Client: A tryptophan in a helix near the target's C-terminus marks this site, alongside a short strand and several basic side chains. The target is a STAS/SEC14 domain-containing protein from Sphingomonadaceae, and the design is a 65-residue minibinder.

Target: MIELKIDEPTGIIKAVGTGRWSIADVDAFFDKLEPIVANFRASGRPIRFLSDVTGADIQSPEVEARINAHSLQLHQPGDRSAVVVKNILHKAHARDAAVSPQAALFCSYSAAQTWLLAHDYKISA

Starting design: SVERILAEAAPGSAPEKYQRLRRALERVPAEDLLPIFREFVRRYPPDDDDAVDDLMIYIERRRRR

Computed backbone of the complex, before any changes:
């Protein structure tokens, strides 16, 4: 299962992934995500994506490839994506499999959120 | 004090700064760790997501004890 919400105070687009996913689950998720991203871009809002997959299994190679294809199509320069994984072994797997190669990988949710917001903090009002 | 800790961590390359900060934080009470970490990241924005992750994992462990 993959859930999606916008954290309006921060402008972070948040996902929570649990368990094992089908190709249909992945496609449905990106079908929901694409119009949100398009709306942010049209409004001049930066894309900051935080994906919590600490409750997810390692996905099949086919599912991983599908996620990677969607992510590469959606990504643009200046976007920031953080993926929070279960542990150091899952972090190593994600890095080796090149799943979401544009994403920064974290074991700590708080670290991921801090990293995403740090660039906004540099910009003066 | 925040300024003393940040000054201790300031010298060197980015990896060296994170190593220095990690050592300096050993002397800091658990409830003060996060404000110091946030100010450090603000001053020395990281290129290295692993360093940010490692430091936050340490902070979380300190607060859990």
């Amino acid at each position: 299962m993959i859930e999606l919400k916008i954290d309006e105070p921060t402008g972070i687009i948040k996902a929570v992934g649990t368990g094992r996913w089908s190709i249909a689950d992945v496609d449905a998720f990106f079908d929901k995500l694409e119009p949100i991203v398009a709306n942010f871009r049209a409004s001049g809002r930066p894309i900051r994506f935080l994906s919590d997959v600490t409750g997810a299994d390692i996905q099949s190679p086919e599912v991983e490839a599908r996620i990677n294809a969607h992510s590469l199509q959606l990504h643009q320069p200046g976007d920031r994506s953080a993926v929070v994984v279960k542990n150091i072994l899952h972090k190593a797997h994600a890095r080796d499999a090149a799943v979401s190669p544009q994403a920064a990988l974290f074991c700590s949710y708080s670290a991921a959120q801090t990293w995403l917001l740090a660039h906004d903090y540099k910009i003066s009002a | 004090s925040v300024e003393r800790i940040l000054a201790e961590a300031a010298p060197g390359s980015a990896p060296e700064k994170y190593q220095r900060l990690r050592r300096a934080l050993e002397r800091v009470p658990a409830e003060d760790l996060l404000p110091i970490f946030r100010e450090f990241v603000r001053r020395y924005p990281p290129d290295d997501d692993d360093a940010v992750d490692d430091l936050m994992i340490y902070i979380e462990r300190r607060r859990r004890r």

Consultant: Every structure and outcome here is computed, and none comes from a binding measurement. Substitutions are always in the binder, and residues numbered 80 or above belong to the target.

Client: The first variant changes phenylalanine 37 to leucine and aspartate 53 to leucine. Phe37, in helix 3, rests on Thr114. Asp53, in helix 4, forms a salt bridge with Lys91, lies against Phe106 and Cys107, and hydrogen-bonds to the backbone of Cys107 and Ser108. True or false: predicted binding about equals that of the start.

Consultant: False; it is predicted to be worse, so the start remains the running best. The binder has no reliable placement. Leucine cannot make aspartate's polar contacts, a plausible cost, but either substitution could be responsible.

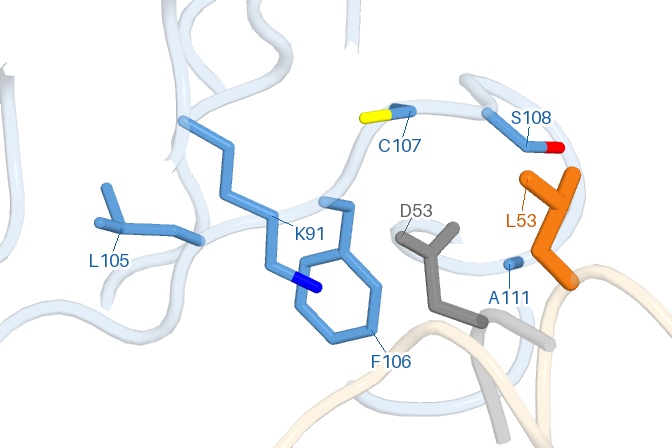
Aspartate 53 to leucine near Lys91, Phe106, Cys107 and Ser108, with the old side chain gray, the new one orange and target residues blue. The close-ups each come from a single predicted structure, whose polar contacts are dashed; only those that persist from model to model count as bonds in the text.

Client: Does aspartate 53 to asparagine alone, at that same Lys91 and backbone site, leave predicted affinity intact?

Consultant: No, predicted affinity drops, and the binding arrangement is uncertain. Asparagine keeps the size but removes the charge, which suggests that an acid matters beside Lys91.

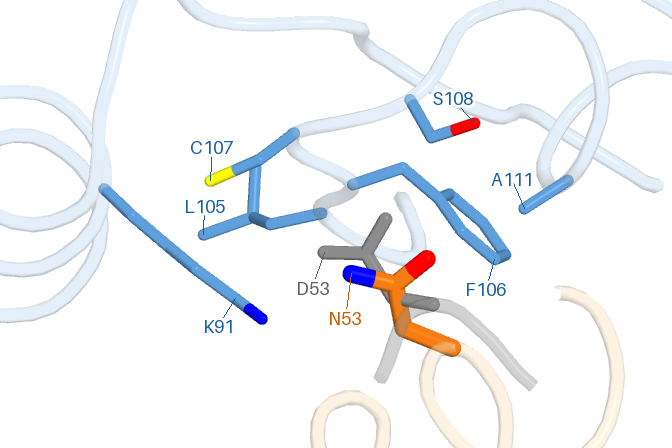
Aspartate 53 to asparagine beside the target's Lys91, Cys107 and Ser108.

Client: Val52, in helix 4, contacts Phe106 and Ala111, next to Asp53's salt bridge. Is modelled binding impaired by valine 52 to isoleucine with aspartate 53 to threonine?

Consultant: Yes, it is impaired in the prediction, and no dependable complex emerges. Losing the acid again may be enough, though isoleucine's extra bulk could contribute.

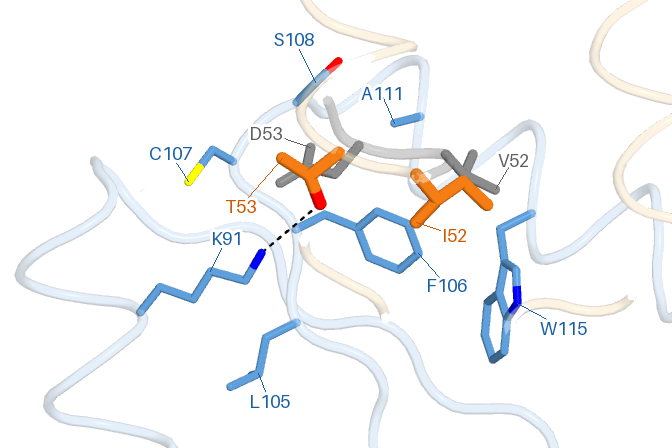
Aspartate 53 to threonine and valine 52 to isoleucine, with the target's Lys91, Phe106, Ala111 and Trp115.

Client: In helix 4, Asp50 pairs with Lys91 and Arg95, and Glu60 hydrogen-bonds to Ser108. With aspartate 50 to glutamate and glutamate 60 to glutamine, is binding expected to be tighter or looser than for the running best?

Consultant: Looser, by prediction, with the binder's position too uncertain to assign contacts. One substitution lengthens an acid and the other neutralizes one; their effects cannot be separated.

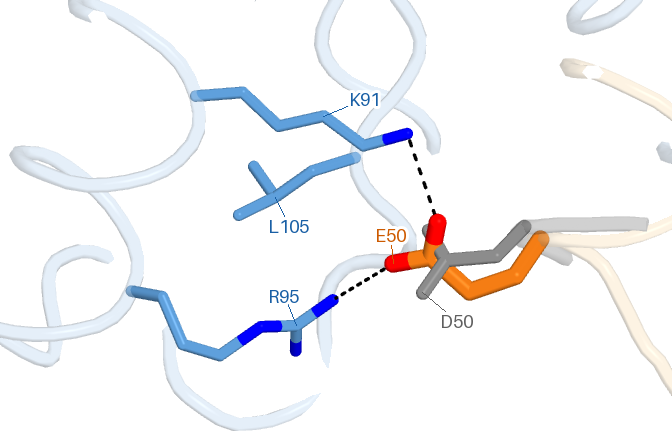
Aspartate 50 to glutamate near the target's Lys91, Arg95 and Leu105.

Client: Val28 sits in a loop with no lasting target contact. Tag the prediction for valine 28 to isoleucine: better, worse or tie.

Consultant: Tie, so the start stays. Isoleucine also makes no lasting contact, and there is apparently room for its extra carbon.

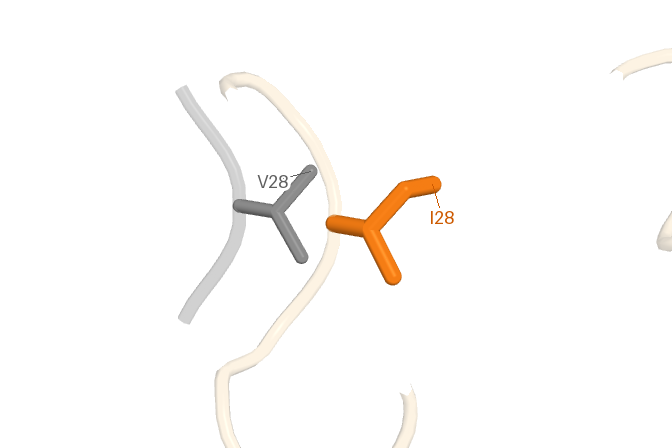
Valine 28 to isoleucine, with no target residue close enough to draw.

Client: Take proline 15 to glutamate with aspartate 49 to serine. Pro15, in helix 2, is off the interface. Asp49, in helix 4, pairs with Arg95, touches Ala104 and Phe106, and hydrogen-bonds to the Leu105 backbone. True or false: this variant and the running best have about equal predicted affinity.

Consultant: False; the variant is predicted to bind better and becomes the running best. Glu15 stays off the interface, and Ser49 keeps only the Phe106 contact, so the contacts do not explain the gain. Serine may ease charge crowding beside Asp50, or replacing proline may help helix 2.

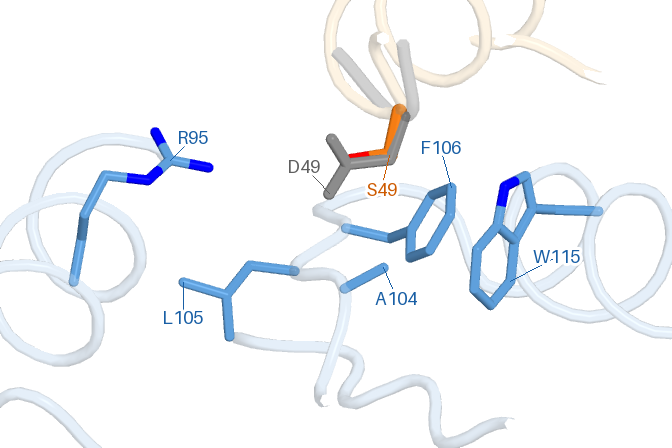
Aspartate 49 to serine among the target's Arg95, Ala104, Phe106 and Trp115.

Client: Leu55 is in helix 4 but has no regular contact with the target. Does leucine 55 to isoleucine leave computed affinity intact?

Consultant: Computed affinity actually increases, and the substitution is carried forward. Ile55 does not engage the target either, and Phe37 loses its packing against Thr114. Branching nearer the backbone might adjust how the binder's helices fit together, but that is conjecture.

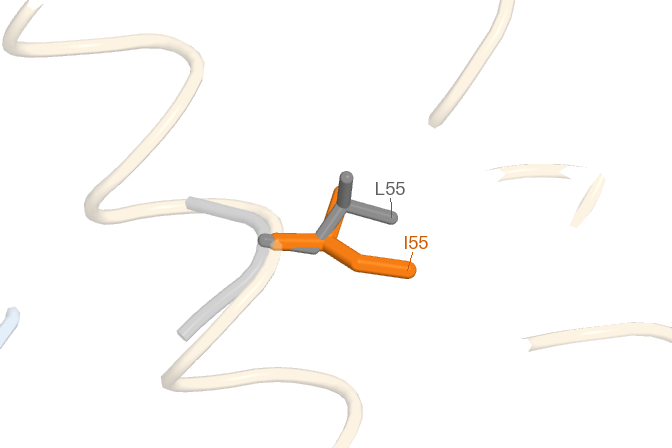
Leucine 55 to isoleucine, with no target residue in drawing range.

Client: Asp53 still holds Lys91 and the Cys107 and Ser108 backbone, while Glu60 bonds to Ser108. Is predicted binding impaired by aspartate 53 to glutamate with glutamate 60 to arginine?

Consultant: Yes, the predicted loss is large, and the binder finds no convincing position. The longer acid, the charge reversal at 60 or their combination could be the cause.

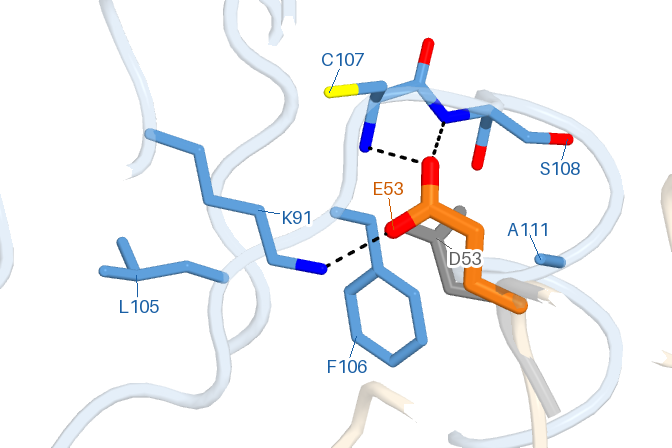
Aspartate 53 to glutamate near the target's Lys91, Cys107 and Ser108.

Client: Now the same aspartate 53 to glutamate comes with valine 52 to alanine. In the running best, Val52 nestles against Ala111 and Trp115. Does the variant bind more tightly or more loosely in the model?

Consultant: Far more loosely in the model, without a trustworthy complex. Alanine may leave a gap at a hydrophobic contact, although this pair isolates neither substitution.

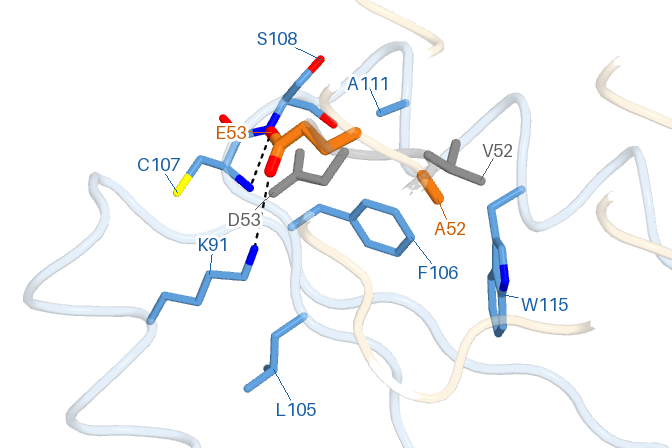
Aspartate 53 to glutamate and valine 52 to alanine, with the target's Lys91, Phe106, Ala111 and Trp115.

Client: Glutamate 60 to lysine alone replaces the side chain that hydrogen-bonds to Ser108. Is the prediction better, worse or a tie?

Consultant: A tie, and Glu60 stays. Lys60 hydrogen-bonds to Ser110 instead, while Val52 loses its contact with Trp115. A serine hydroxyl can donate or accept a hydrogen bond, which may be why either charge is tolerated.

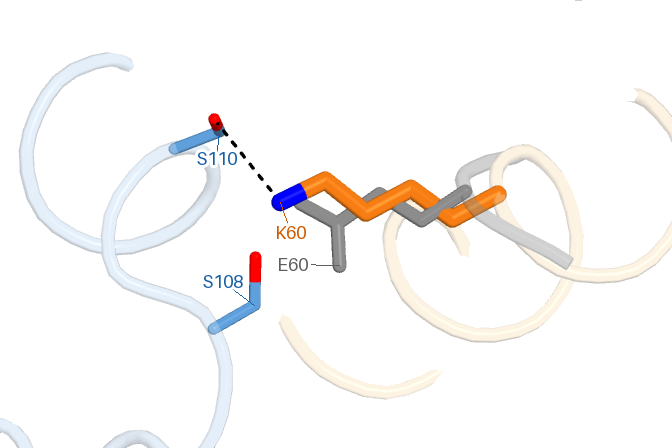
Glutamate 60 to lysine beside the target's Ser108 and Ser110.

Client: Consider arginine 42 to lysine with valine 52 to alanine. Arg42, in helix 3, grazes Tyr121, and Val52 sits against Ala111 and Trp115. True or false: expected binding is about unchanged.

Consultant: False; it is expected to be far worse, and the interface cannot be placed reliably. Both variants containing Ala52 fare badly, which points toward lost hydrophobic bulk, but each carries another substitution.

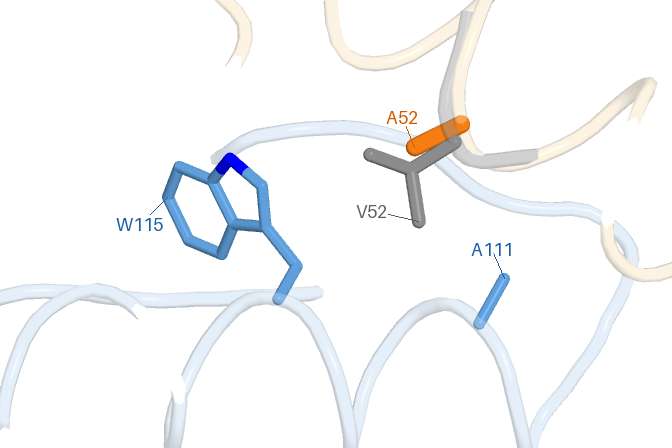
Valine 52 to alanine next to the target's Ala111 and Trp115.

Client: Asp47, in a loop, only brushes Arg80 and Trp115. Met56, in helix 4, lies across Ser108, Ser110 and Ala111. Does aspartate 47 to glutamate with methionine 56 to asparagine leave predicted affinity intact?

Consultant: Yes, predicted affinity is about the same, and neither is retained. Glu47 forms a salt bridge with Arg80, Asn56 touches Ser110 and Ala111 and hydrogen-bonds to the serine, and Phe37 regains Thr114. The new polar contacts may only repay the cost of shedding water, or the substitutions may offset each other.

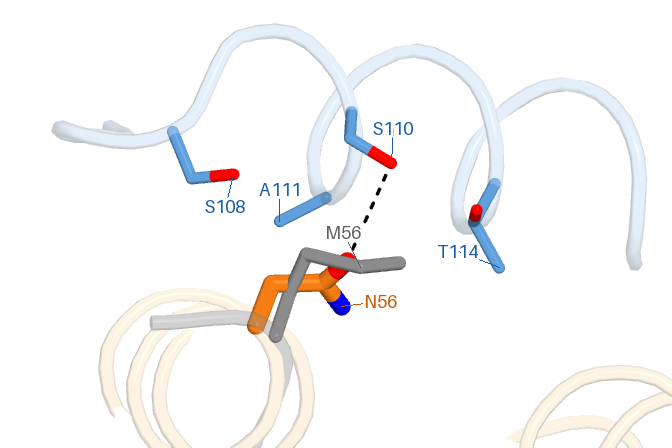
Methionine 56 to asparagine near the target's Ser108, Ser110, Ala111 and Thr114.

Client: Asp50 bridges Lys91 and Arg95. Is computed binding impaired by aspartate 50 to alanine?

Consultant: Yes, computed binding is weaker. Ala50 has no persistent target contact. As this substitution comes alone, the lost pairing with those basic residues is the likely reason.

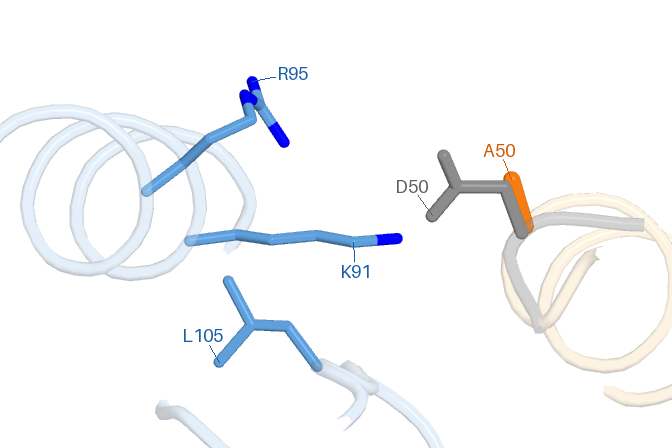
Aspartate 50 to alanine beside the target's Lys91 and Arg95.

Client: With glutamate 60 to isoleucine, at the Ser108 hydrogen bond, is predicted binding tighter or looser than for the running best?

Consultant: It is predicted to be much looser. Ile60 hardly reaches Ser108. Since lysine is tolerated here, the position seems to favor a long side chain that can hydrogen-bond to a serine, and isoleucine's cannot.

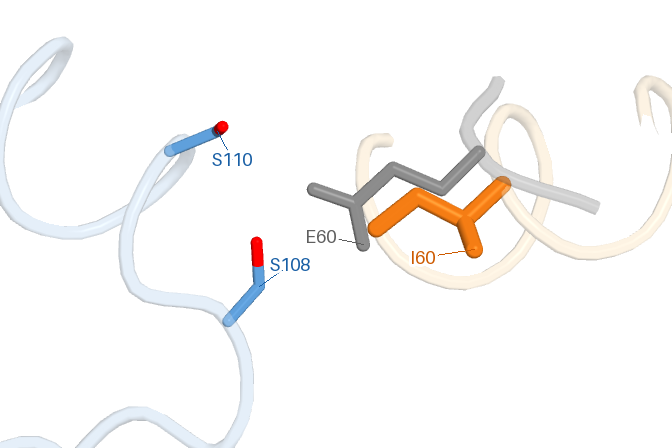
Glutamate 60 to isoleucine near the target's Ser108 and Ser110.

Client: Leu6, in helix 1, makes no sustained target contact. Tag the computed result of leucine 6 to isoleucine: better, worse or tie.

Consultant: Better, and this becomes the running best. Ile6 remains off the interface, while Val52 gains contact with Thr114. The effect is presumably indirect, perhaps through the binder's internal packing.

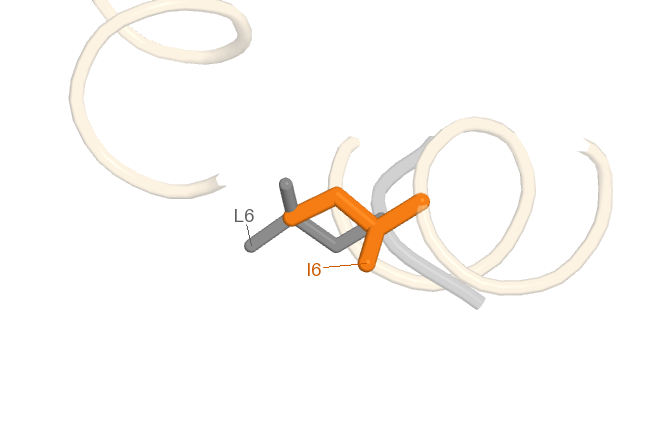
Leucine 6 to isoleucine, with no target residue near enough to show.

Client: Phe37 now only skims Thr114. True or false: phenylalanine 37 to lysine gives about the same modelled binding as the running best.

Consultant: False; modelled binding is far worse, with no credible docked arrangement. So light a contact hardly explains that. The ring may support the binder's own fold in a way that a charged lysine cannot.

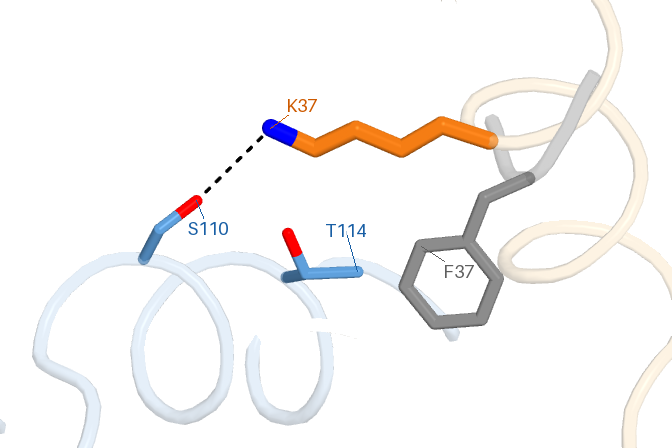
Phenylalanine 37 to lysine near the target's Ser110 and Thr114.

Client: Asp47 now has a salt bridge to Arg80 and a backbone hydrogen bond to Trp115. Asp53 keeps its contacts with Lys91, Phe106, Cys107 and Ser108. Is predicted binding impaired by aspartate 47 to valine with aspartate 53 to glutamate?

Consultant: Not at all; predicted binding is enhanced, and both are kept. Val47 gives up the salt bridge and just grazes Trp115. Glu53 preserves aspartate's contacts and adds packing against Ser108 and Ala111. In helix 3, Phe37 settles on Thr114, and Arg38 and Arg42 meet Leu117. Meanwhile Val52 leaves Thr114, Met56 leaves Ser108, and Glu60 loses its hydrogen bond.

The binder seems to shift toward helix 3's side of the interface. Neither substitution earns the credit alone, and since Glu53 also appears in two far worse variants, its effect may depend on the residues around it.

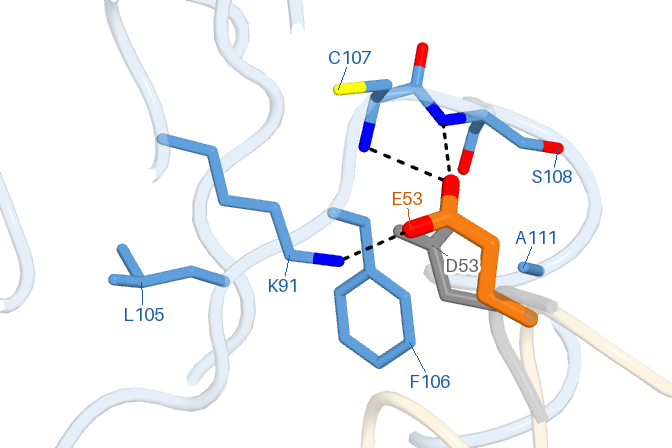
Aspartate 53 to glutamate among the target's Lys91, Phe106, Cys107, Ser108 and Ala111.

Client: Which design is best overall?

Consultant: That variant, which has a confidently modelled interface and is predicted to bind far better than the start. It carries leucine 6 to isoleucine, proline 15 to glutamate, aspartate 47 to valine, aspartate 49 to serine, aspartate 53 to glutamate and leucine 55 to isoleucine.

Final design: SVERIIAEAAPGSAEEKYQRLRRALERVPAEDLLPIFREFVRRYPPVDSDAVEDIMIYIERRRRR

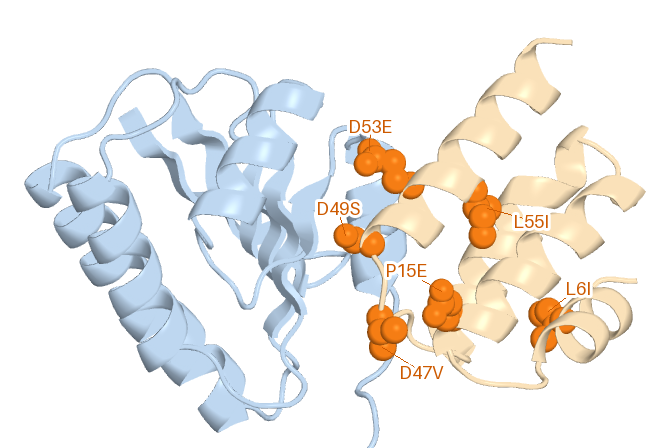
The whole final complex, with the target pale blue, the binder pale orange and side chains that differ from the start as orange spheres.

Client: What does this target want from a binder?

Consultant: The predictions favor acids at binder positions 50 and 53. Asp50 pairs with Lys91 and Arg95, while the acid at 53 joins Lys91 to the backbone of Cys107 and Ser108. Beside them, the best design sets a small Ser49 and a hydrophobic Val52 against Phe106 and Trp115, with Met56 on Ser110 and Ala111.

Helix 3 extends the interface, with Phe37 and Val41 on Thr114 and Arg38 and Arg42 on Leu117. In the binder's loop, Pro45 meets Ala118, and Pro46 rests on Trp115 and makes a backbone hydrogen bond to Arg80. Isoleucines at 6 and 55 are favored without direct contact.

The predictions argue against neutral side chains at 50 or 53, lysine at 37, isoleucine at 60 and, less certainly, alanine at 52. They do not reward every salt bridge, since the best design does without those at 47 and 49.